Mutating an antibody Fv against a DinB-like protein

The target was a DinB-like domain-containing protein from Bacteroidota: MNRSELLQKWKGNKGYTLKLISAMPDEYWDFKPTPEVKSFRSQFAHLTTWMRTHSRFVTGVTMEKPSVKTREDILWHLTEFFDALLAYLKEADEGALDEIVPVFYGKRSKEFILQVMDNHLSHHRGQVVVYLRLCRVVPPGYRGW

The starting Fv, with its heavy chain (HC) and light chain (LC) each numbered sequentially: VH: QVQLQESGPGLVKPSETLSLTCTVSGFSVSSYPNHWVRQAPGKGLEWLGVILPDGRARYNTPFTSRLTISVDTSKNQFSLKLSSVTAADTAVYYCAREEDYYLDHWGQGTLVTVSS VL: EIVLTQSPDFQSVTPKEKVTITCRASQSVRDYLHWYQQKPDQSPKLLIKHATTLESGIPSRFSGSGSGTDFTLTINSLEAEDAATYYCQQTLSLPDTFGQGTKLEIK

Modelled complex:
């Protein structure tokens, strides 16, 4: 995937993810389909923390652990994550994503790590689309490109 | 065969509570979102609210303080209570089932007149 | 709240003519726009779901088009039994809302 395609992909990830967070009414912010799964808030609290912690393996910049108590905290800290990643991808040298970095699942290229991050994002977004529909909220239009 | 039927008093005094029941058959009341819609004489359709399969309700903004929608799964019914009624609440009241965000089956409607 | 504005409010029509009714939304409702027919002293009946999909059992002379903010219901060859009031409804965002209605009468 070239730089232009990566930027388009991650801009789409930002827009779609933030729209999903904003779509849930405040009275359903802590909604759970069943007791065994994360609430809507917990899904995004987890995603915010995980993406920010994991991003340093691509950008080289450690992000502070976020407060994830409110919708506003989550929107702020995920926006900061997406913008930092997009800024990195925009300015990275050709071949920078071929660099091998040690992570807990092995030594991987930055490109592979980006794919892991994208898969993780898609995993949680797929779950919360169902949450929205169960609360009679129409989810934002799918955007996985 | 999917059917919905409204029942309740046709005459209610001002300041009292309007109470209606929708009896459904051909489906479980707890398997679909179910709605209340009303129509004042000679006027258009006005959405009142919905009860979701999990028993929670959402209400149109003007009615949030006066309207309660509830479900009785054992009787396969859902109900409407509208408190503090006035002549402006005179209307035909419909119950309807939702499928995929549209109302695919409607009851016959029941006229409720608010008059002293 | 999303406001739906129908046009015309009223139309006197001749059988076999093509009839077009419009519904304009105050903001995008995507394809969460549905059409209902209400004959005198009857409950509404679903005609078109999700802007373009004909409900089972509805005659093929009815069709729907549009997305976003501008929607059209078309009756390609009007029949006398089509004299009714027609409503659009949006369900993208609660509260669900209806257009004010379009009444069709036979000349």

All structures and binding outcomes here came from a prediction model, and none was measured in an experiment.

1. For the variant with HC E98D, HC Y101F and LC L92Y, binding was expected to be stronger than the starting design's. In CDR-H3, the shorter Asp98 kept the salt bridge to target Arg136, while Phe101 traded a hydrogen bond to the target Val137 backbone for packing along all of Arg136, Val137 and Val138. LC Tyr92 lay against target Val138, as leucine had, and HC Asp100 gained a salt bridge to target Arg133. No single mutation could be credited, and all three entered the baseline.

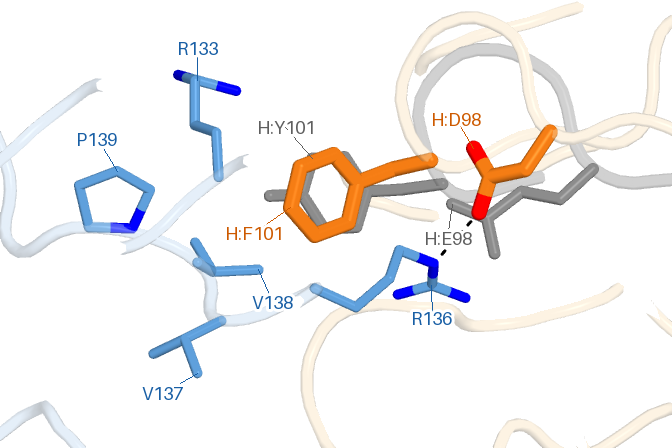
HC Y101F and E98D near target Arg133 and Arg136 to Pro139, with old side chains gray, new ones orange and target residues blue. In every panel, a dashed line is a polar contact in that particular model; the text counts only contacts that most of the models share.

2. Per the model, HC H35W, R58Y and D98G probably lowered affinity greatly. In the baseline, HC Arg58 paired with target Glu27 and rested on Tyr28, HC Asp98 paired with target Arg136, and HC His35 grazed that same arginine. The variant could not be placed reliably, so its contacts were unknown. Removing two salt-bridging side chains was a plausible cause, and the baseline stood.

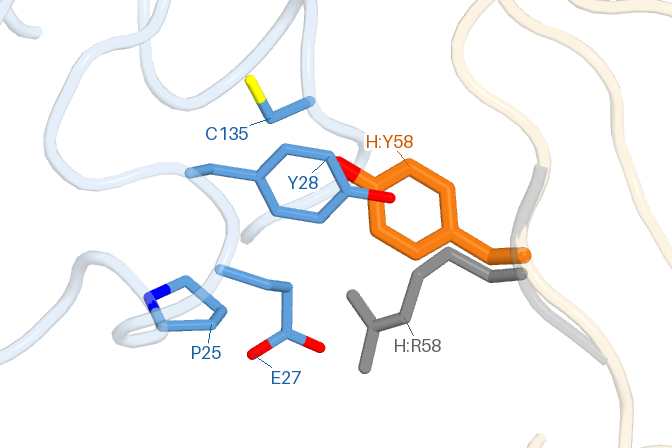
HC R58Y, overlaid on the earlier pose, with target Pro25, Glu27, Tyr28 and Cys135.

3. LC P95K likely made the Fv a tighter binder than the baseline, according to the prediction. Neither proline nor lysine at this CDR-L3 position held a consistent contact with the target. Elsewhere, HC Arg58 gave up its salt bridge to target Glu27 and formed hydrogen bonds to Tyr28 and the backbone of Cys135 and Arg136, while HC Leu52 stopped packing against target Arg136. Replacing the rigid proline may have let neighbouring loops settle differently. The mutation was carried forward.

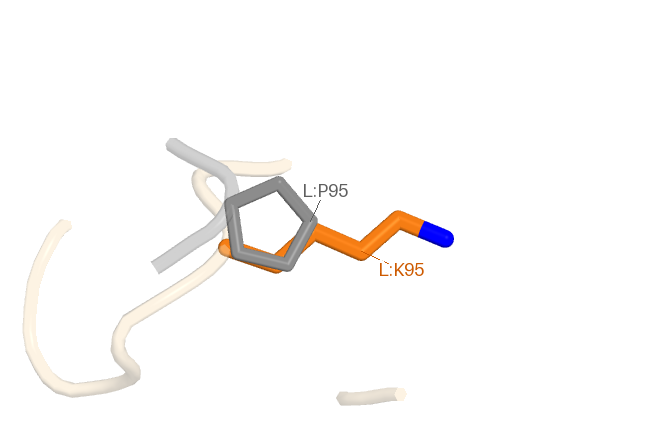
LC P95K, with no target residue near enough to draw.

4. With HC R58H, LC Y32R and LC Y92M, binding was expected to be far weaker than the baseline's. The two LC tyrosines had both covered target Val138, and HC Arg58 had hydrogen-bonded to target Tyr28, Cys135 and Arg136. No dependable complex emerged. Histidine lacks arginine's reach, and a charged group is a poor neighbour for valine, so either change could have contributed. None of the three was kept.

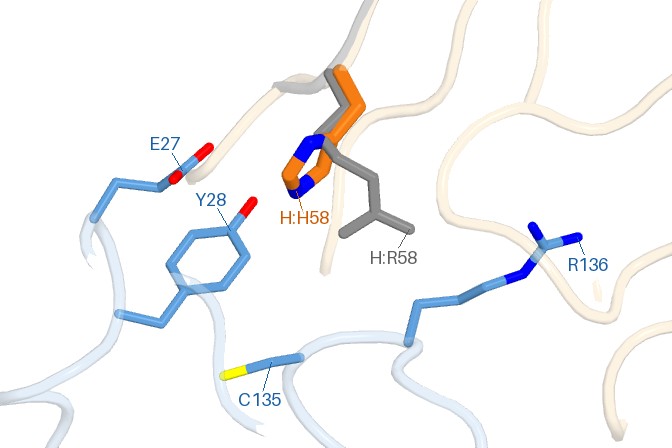
HC R58H, overlaid on the earlier pose, with target Glu27, Tyr28, Cys135 and Arg136.

5. The model indicated that LC T91R, Y92W and D96E probably cut affinity sharply. In the baseline's CDR-L3, Thr91 touched target Arg136, Asp96 formed a salt bridge with it, and Tyr92 sat against target Val138. The variant's binding position was uncertain. A new arginine beside the target's own might have brought crowding and repulsion, although the two other enlarged side chains could also have interfered. The baseline was unchanged.

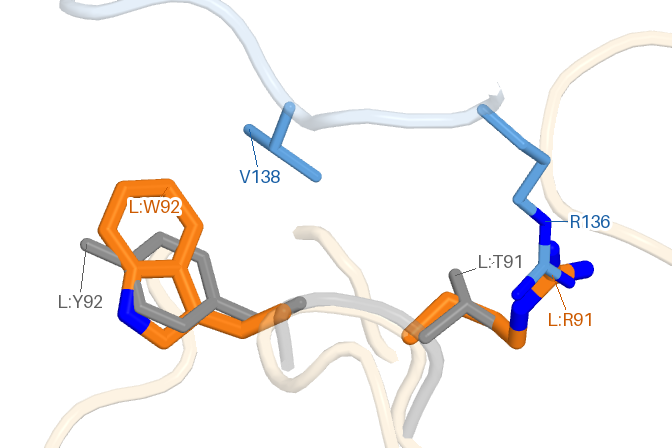
LC Y92W and T91R, overlaid on the earlier pose, with target Arg136 and Val138.

6. HC L52Q with LC Y92V likely made a much looser binder, as modelled. Leu52 in CDR-H2 had packed against target Cys135, and LC Tyr92 against target Val138. With no trustworthy structure for the variant, the explanation rested on chemistry: a polar amide and a short branched side chain may each have served these nonpolar contacts poorly. Both mutations were dropped.

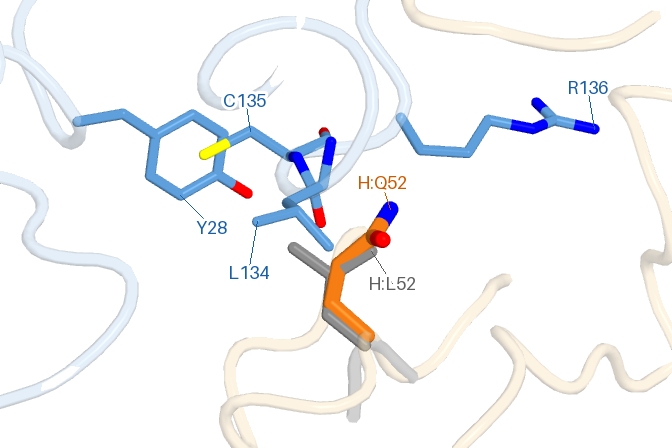
HC L52Q, overlaid on the earlier pose, with target Tyr28, Leu134, Cys135 and Arg136.

7. For the HC R58G variant, predicted binding was far weaker than the baseline's. This CDR-H2 arginine had hydrogen-bonded to target Tyr28 and the backbone of Cys135 and Arg136, whereas glycine only brushed Tyr28. Because the mutation came alone, it isolated the importance of HC Arg58. Its hydrogen bonds apparently outweighed any cost of lying near the positive charge of target Arg136, and the arginine stayed.

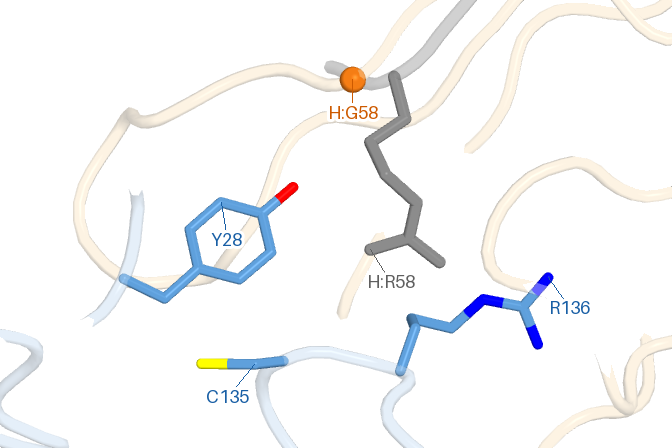
HC R58G with target Tyr28, Cys135 and Arg136.

8. Per the model, HC P53G and LC R30K probably lowered affinity. Arg30 in CDR-L1 had hydrogen-bonded to the backbone of target Pro139, but lysine merely skimmed target Gly141. HC Gly53 lost proline's faint contact with target Leu134, while LC Leu94 gained packing against target Val137. Lysine may have been unable to mimic arginine's geometry, or glycine may have loosened CDR-H2. Neither was adopted.

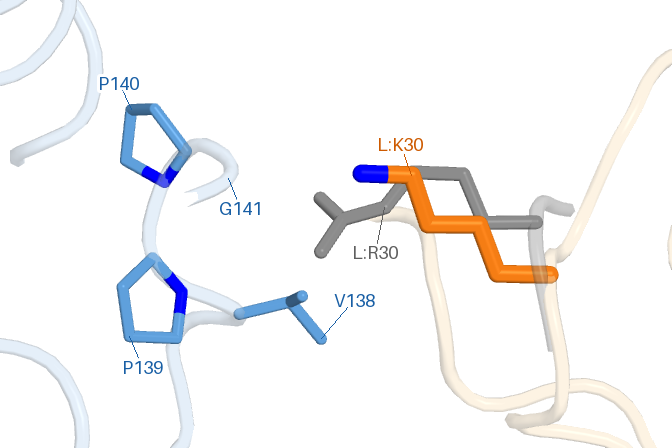
LC R30K with target Val138, Pro139, Pro140 and Gly141.

9. HC P33F and P53L likely gave a tighter binder than the baseline, by the model's estimate. In CDR-H1, Pro33 had packed against target Arg136 alone, while Phe33 reached Leu134 as well. HC Leu53, like the proline before it, hardly met target Leu134. HC His35 and Val50 now also packed against target Arg136, and LC Thr91 ceased to. Broader coverage by the phenyl ring was a reasonable explanation, though the two mutations were not tested apart. Both joined the baseline.

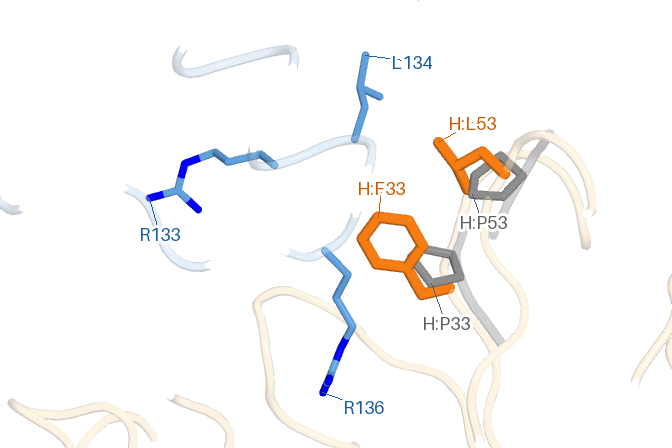
HC P33F and P53L with target Arg133, Leu134 and Arg136.

10. With LC L94F and D96W, binding was expected to fall far below the baseline's. LC Phe94 lost leucine's contact with target Pro25, and LC Trp96 replaced a salt bridge to target Arg136 with a glancing touch. HC His35 and Val50 also came away from that arginine. New packing by HC Leu52, Arg58 and Phe101 did not compensate, which suggested that aromatic bulk was a poor substitute for a fitted, acidic pocket. The baseline was retained.

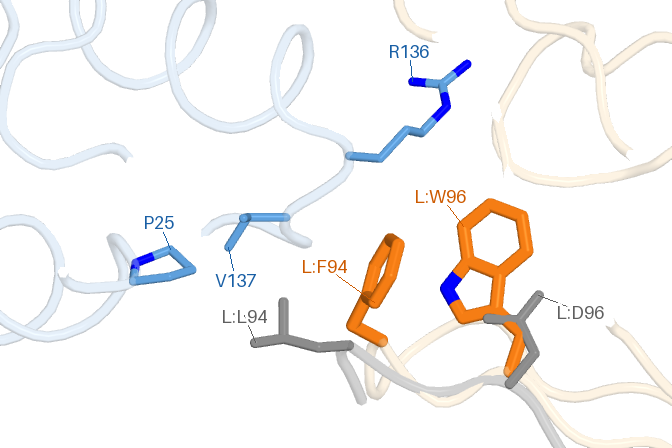
LC L94F and D96W with target Pro25, Arg136 and Val137.

11. According to the model, HC L52F, R56L and F101I probably reduced affinity by a wide margin. HC Phe52 added target Arg136 to its contacts with Tyr28 and Cys135. HC Leu56 kept target Tyr28 and reached Phe31, but lost the hydrogen bond to the Glu27 backbone. HC Ile101 scarcely touched target Arg136, where phenylalanine had spanned Arg136 to Val138, and the salt bridge from HC Asp100 to target Arg133 disappeared. These losses seemingly outweighed the gains, which included new hydrogen bonds from HC His35 and Ala57, and the variant was set aside.

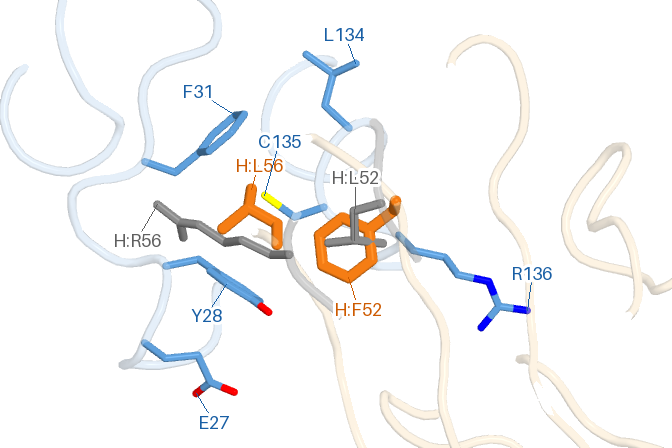
HC L52F and R56L with target Glu27, Tyr28, Phe31 and Leu134 to Arg136.

12. HC F33W likely made the Fv a far looser binder in the prediction. Phenylalanine had lain against target Leu134 and Arg136, but tryptophan met target Lys19 and Ala23 instead, with the Fv sitting differently. HC Val50 also lost its packing against target Arg136. Since proline and phenylalanine had both been accommodated here, the indole was perhaps too large for the space. HC Phe33 remained.

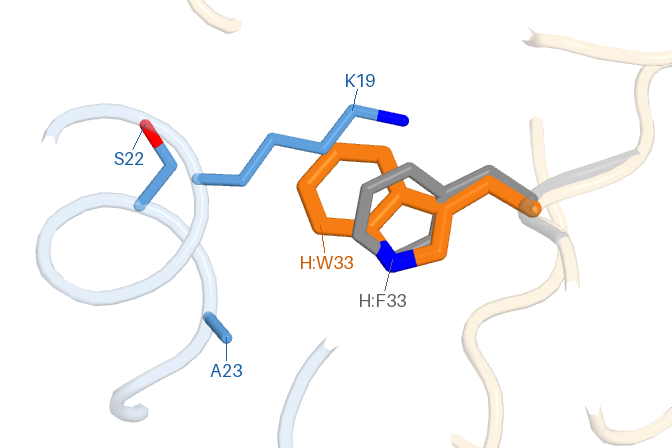
HC F33W, with the old binder overlaid on the new pose, near target Lys19, Ser22 and Ala23.

13. For the variant with HC D54Y and LC Y32F, expected binding was much weaker than the baseline's. HC Asp54 had only grazed target Phe31, whereas tyrosine packed against target Phe31 and Pro33. LC Phe32 preserved the contact with target Val138, but HC Leu52 lost its contact with target Tyr28. The contacts did not readily explain so large a drop. Neither mutation was carried forward.

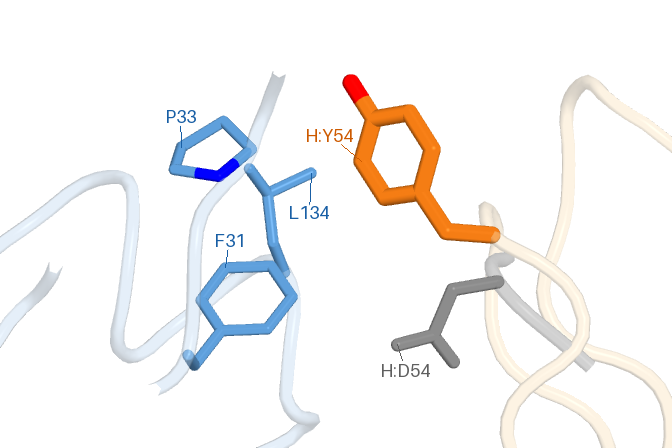
HC D54Y with target Phe31, Pro33 and Leu134.

14. Per the model, HC D54Y and F101E probably weakened affinity severely. HC Tyr54 turned a marginal contact into packing against target Phe31, Pro33 and Leu134. HC Glu101, however, gave up the ring's coverage of target Arg136 to Val138 and made only slight contact with Arg133 and Arg136. The Fv shifted, and HC Asp100 lost its salt bridge to target Arg133. Despite the nearby arginines, HC position 101 appeared better suited to a ring than to an acid. The baseline held.

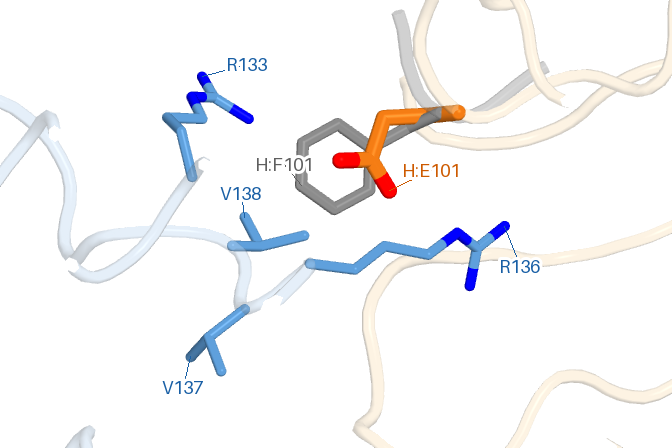
HC F101E with target Arg133, Arg136, Val137 and Val138.

15. HC H35Y, R58D and F101Y likely produced a much looser binder, as computed. HC His35 and Phe101 had both flanked target Arg136, and HC Arg58 had bonded to the backbone of target Cys135 and Arg136. The model found no convincing arrangement for the variant. Tyrosine at HC 101 had been tolerated in the starting design, so suspicion fell more on aspartate, which cannot donate arginine's hydrogen bonds, or on crowding at HC 35. All three were discarded.

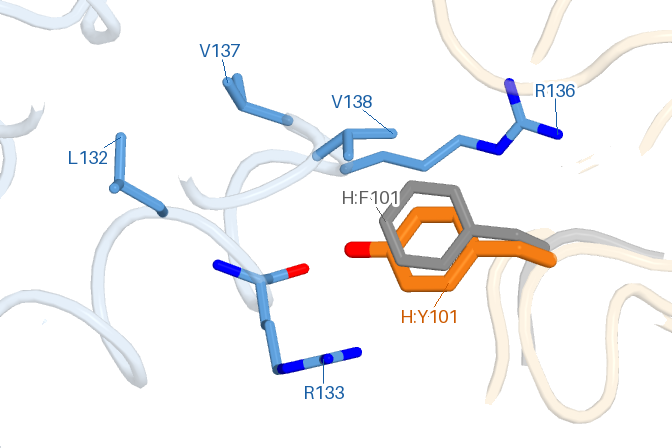
HC F101Y, overlaid on the earlier pose, with target Leu132, Arg133 and Arg136 to Val138.

16. With HC L52Y, D54Y and R56L, binding was predicted to be far weaker than the baseline's. In CDR-H2, Leu52 had rested on target Tyr28 and Cys135, Asp54 had brushed target Phe31, and Arg56 had engaged target Tyr28 and the Glu27 backbone. The new complex was too uncertain to interpret. Two added rings and a lost hydrogen-bond donor may have spoiled the loop's fit, and the mutations were not kept.

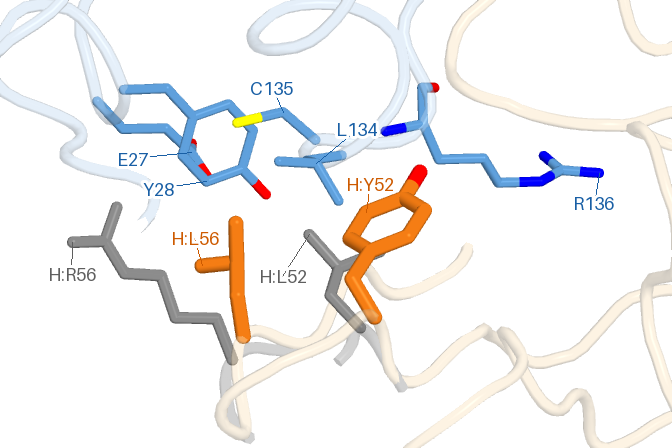
HC L52Y and R56L, overlaid on the earlier pose, with target Glu27, Tyr28 and Leu134 to Arg136.

The best design overall came from trial 9: VH: QVQLQESGPGLVKPSETLSLTCTVSGFSVSSYFNHWVRQAPGKGLEWLGVILLDGRARYNTPFTSRLTISVDTSKNQFSLKLSSVTAADTAVYYCARDEDFYLDHWGQGTLVTVSS VL: EIVLTQSPDFQSVTPKEKVTITCRASQSVRDYLHWYQQKPDQSPKLLIKHATTLESGIPSRFSGSGSGTDFTLTINSLEAEDAATYYCQQTYSLKDTFGQGTKLEIK

It carried HC P33F, P53L, E98D and Y101F together with LC L92Y and P95K. Its interface was modelled with confidence, and its predicted binding was far better than the starting design's.

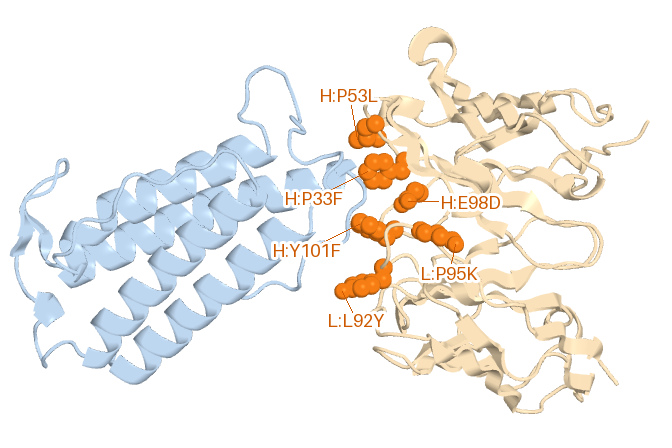
The final complex, with the target pale blue, the binder pale orange and side chains changed from the start as orange spheres.

The predictions favored a binder that enclosed target Arg136, with acids at HC 98 and LC 96 and packing from HC Phe33, His35, Val50 and Phe101. They favored a long hydrogen-bond donor, arginine, at HC 58 to reach the backbone of target Cys135 and Arg136, and aromatic rings at HC 101, LC 32 and LC 92 around target Val138. At the edges, HC Asp100 paired with target Arg133, HC Arg56 and LC Arg30 bonded to the target backbone, and leucines at HC 52 and LC 94 supplied nonpolar contacts.

The clearest changes to avoid, each tested alone, were stripping the side chain from HC Arg58 and enlarging HC Phe33 to tryptophan. Combined mutations also argued, less directly, against removing either acid beside target Arg136, replacing the ring at HC 101 with isoleucine or glutamate, and putting tyrosine at HC 54. Extra packing toward target Phe31 never came with better predicted binding.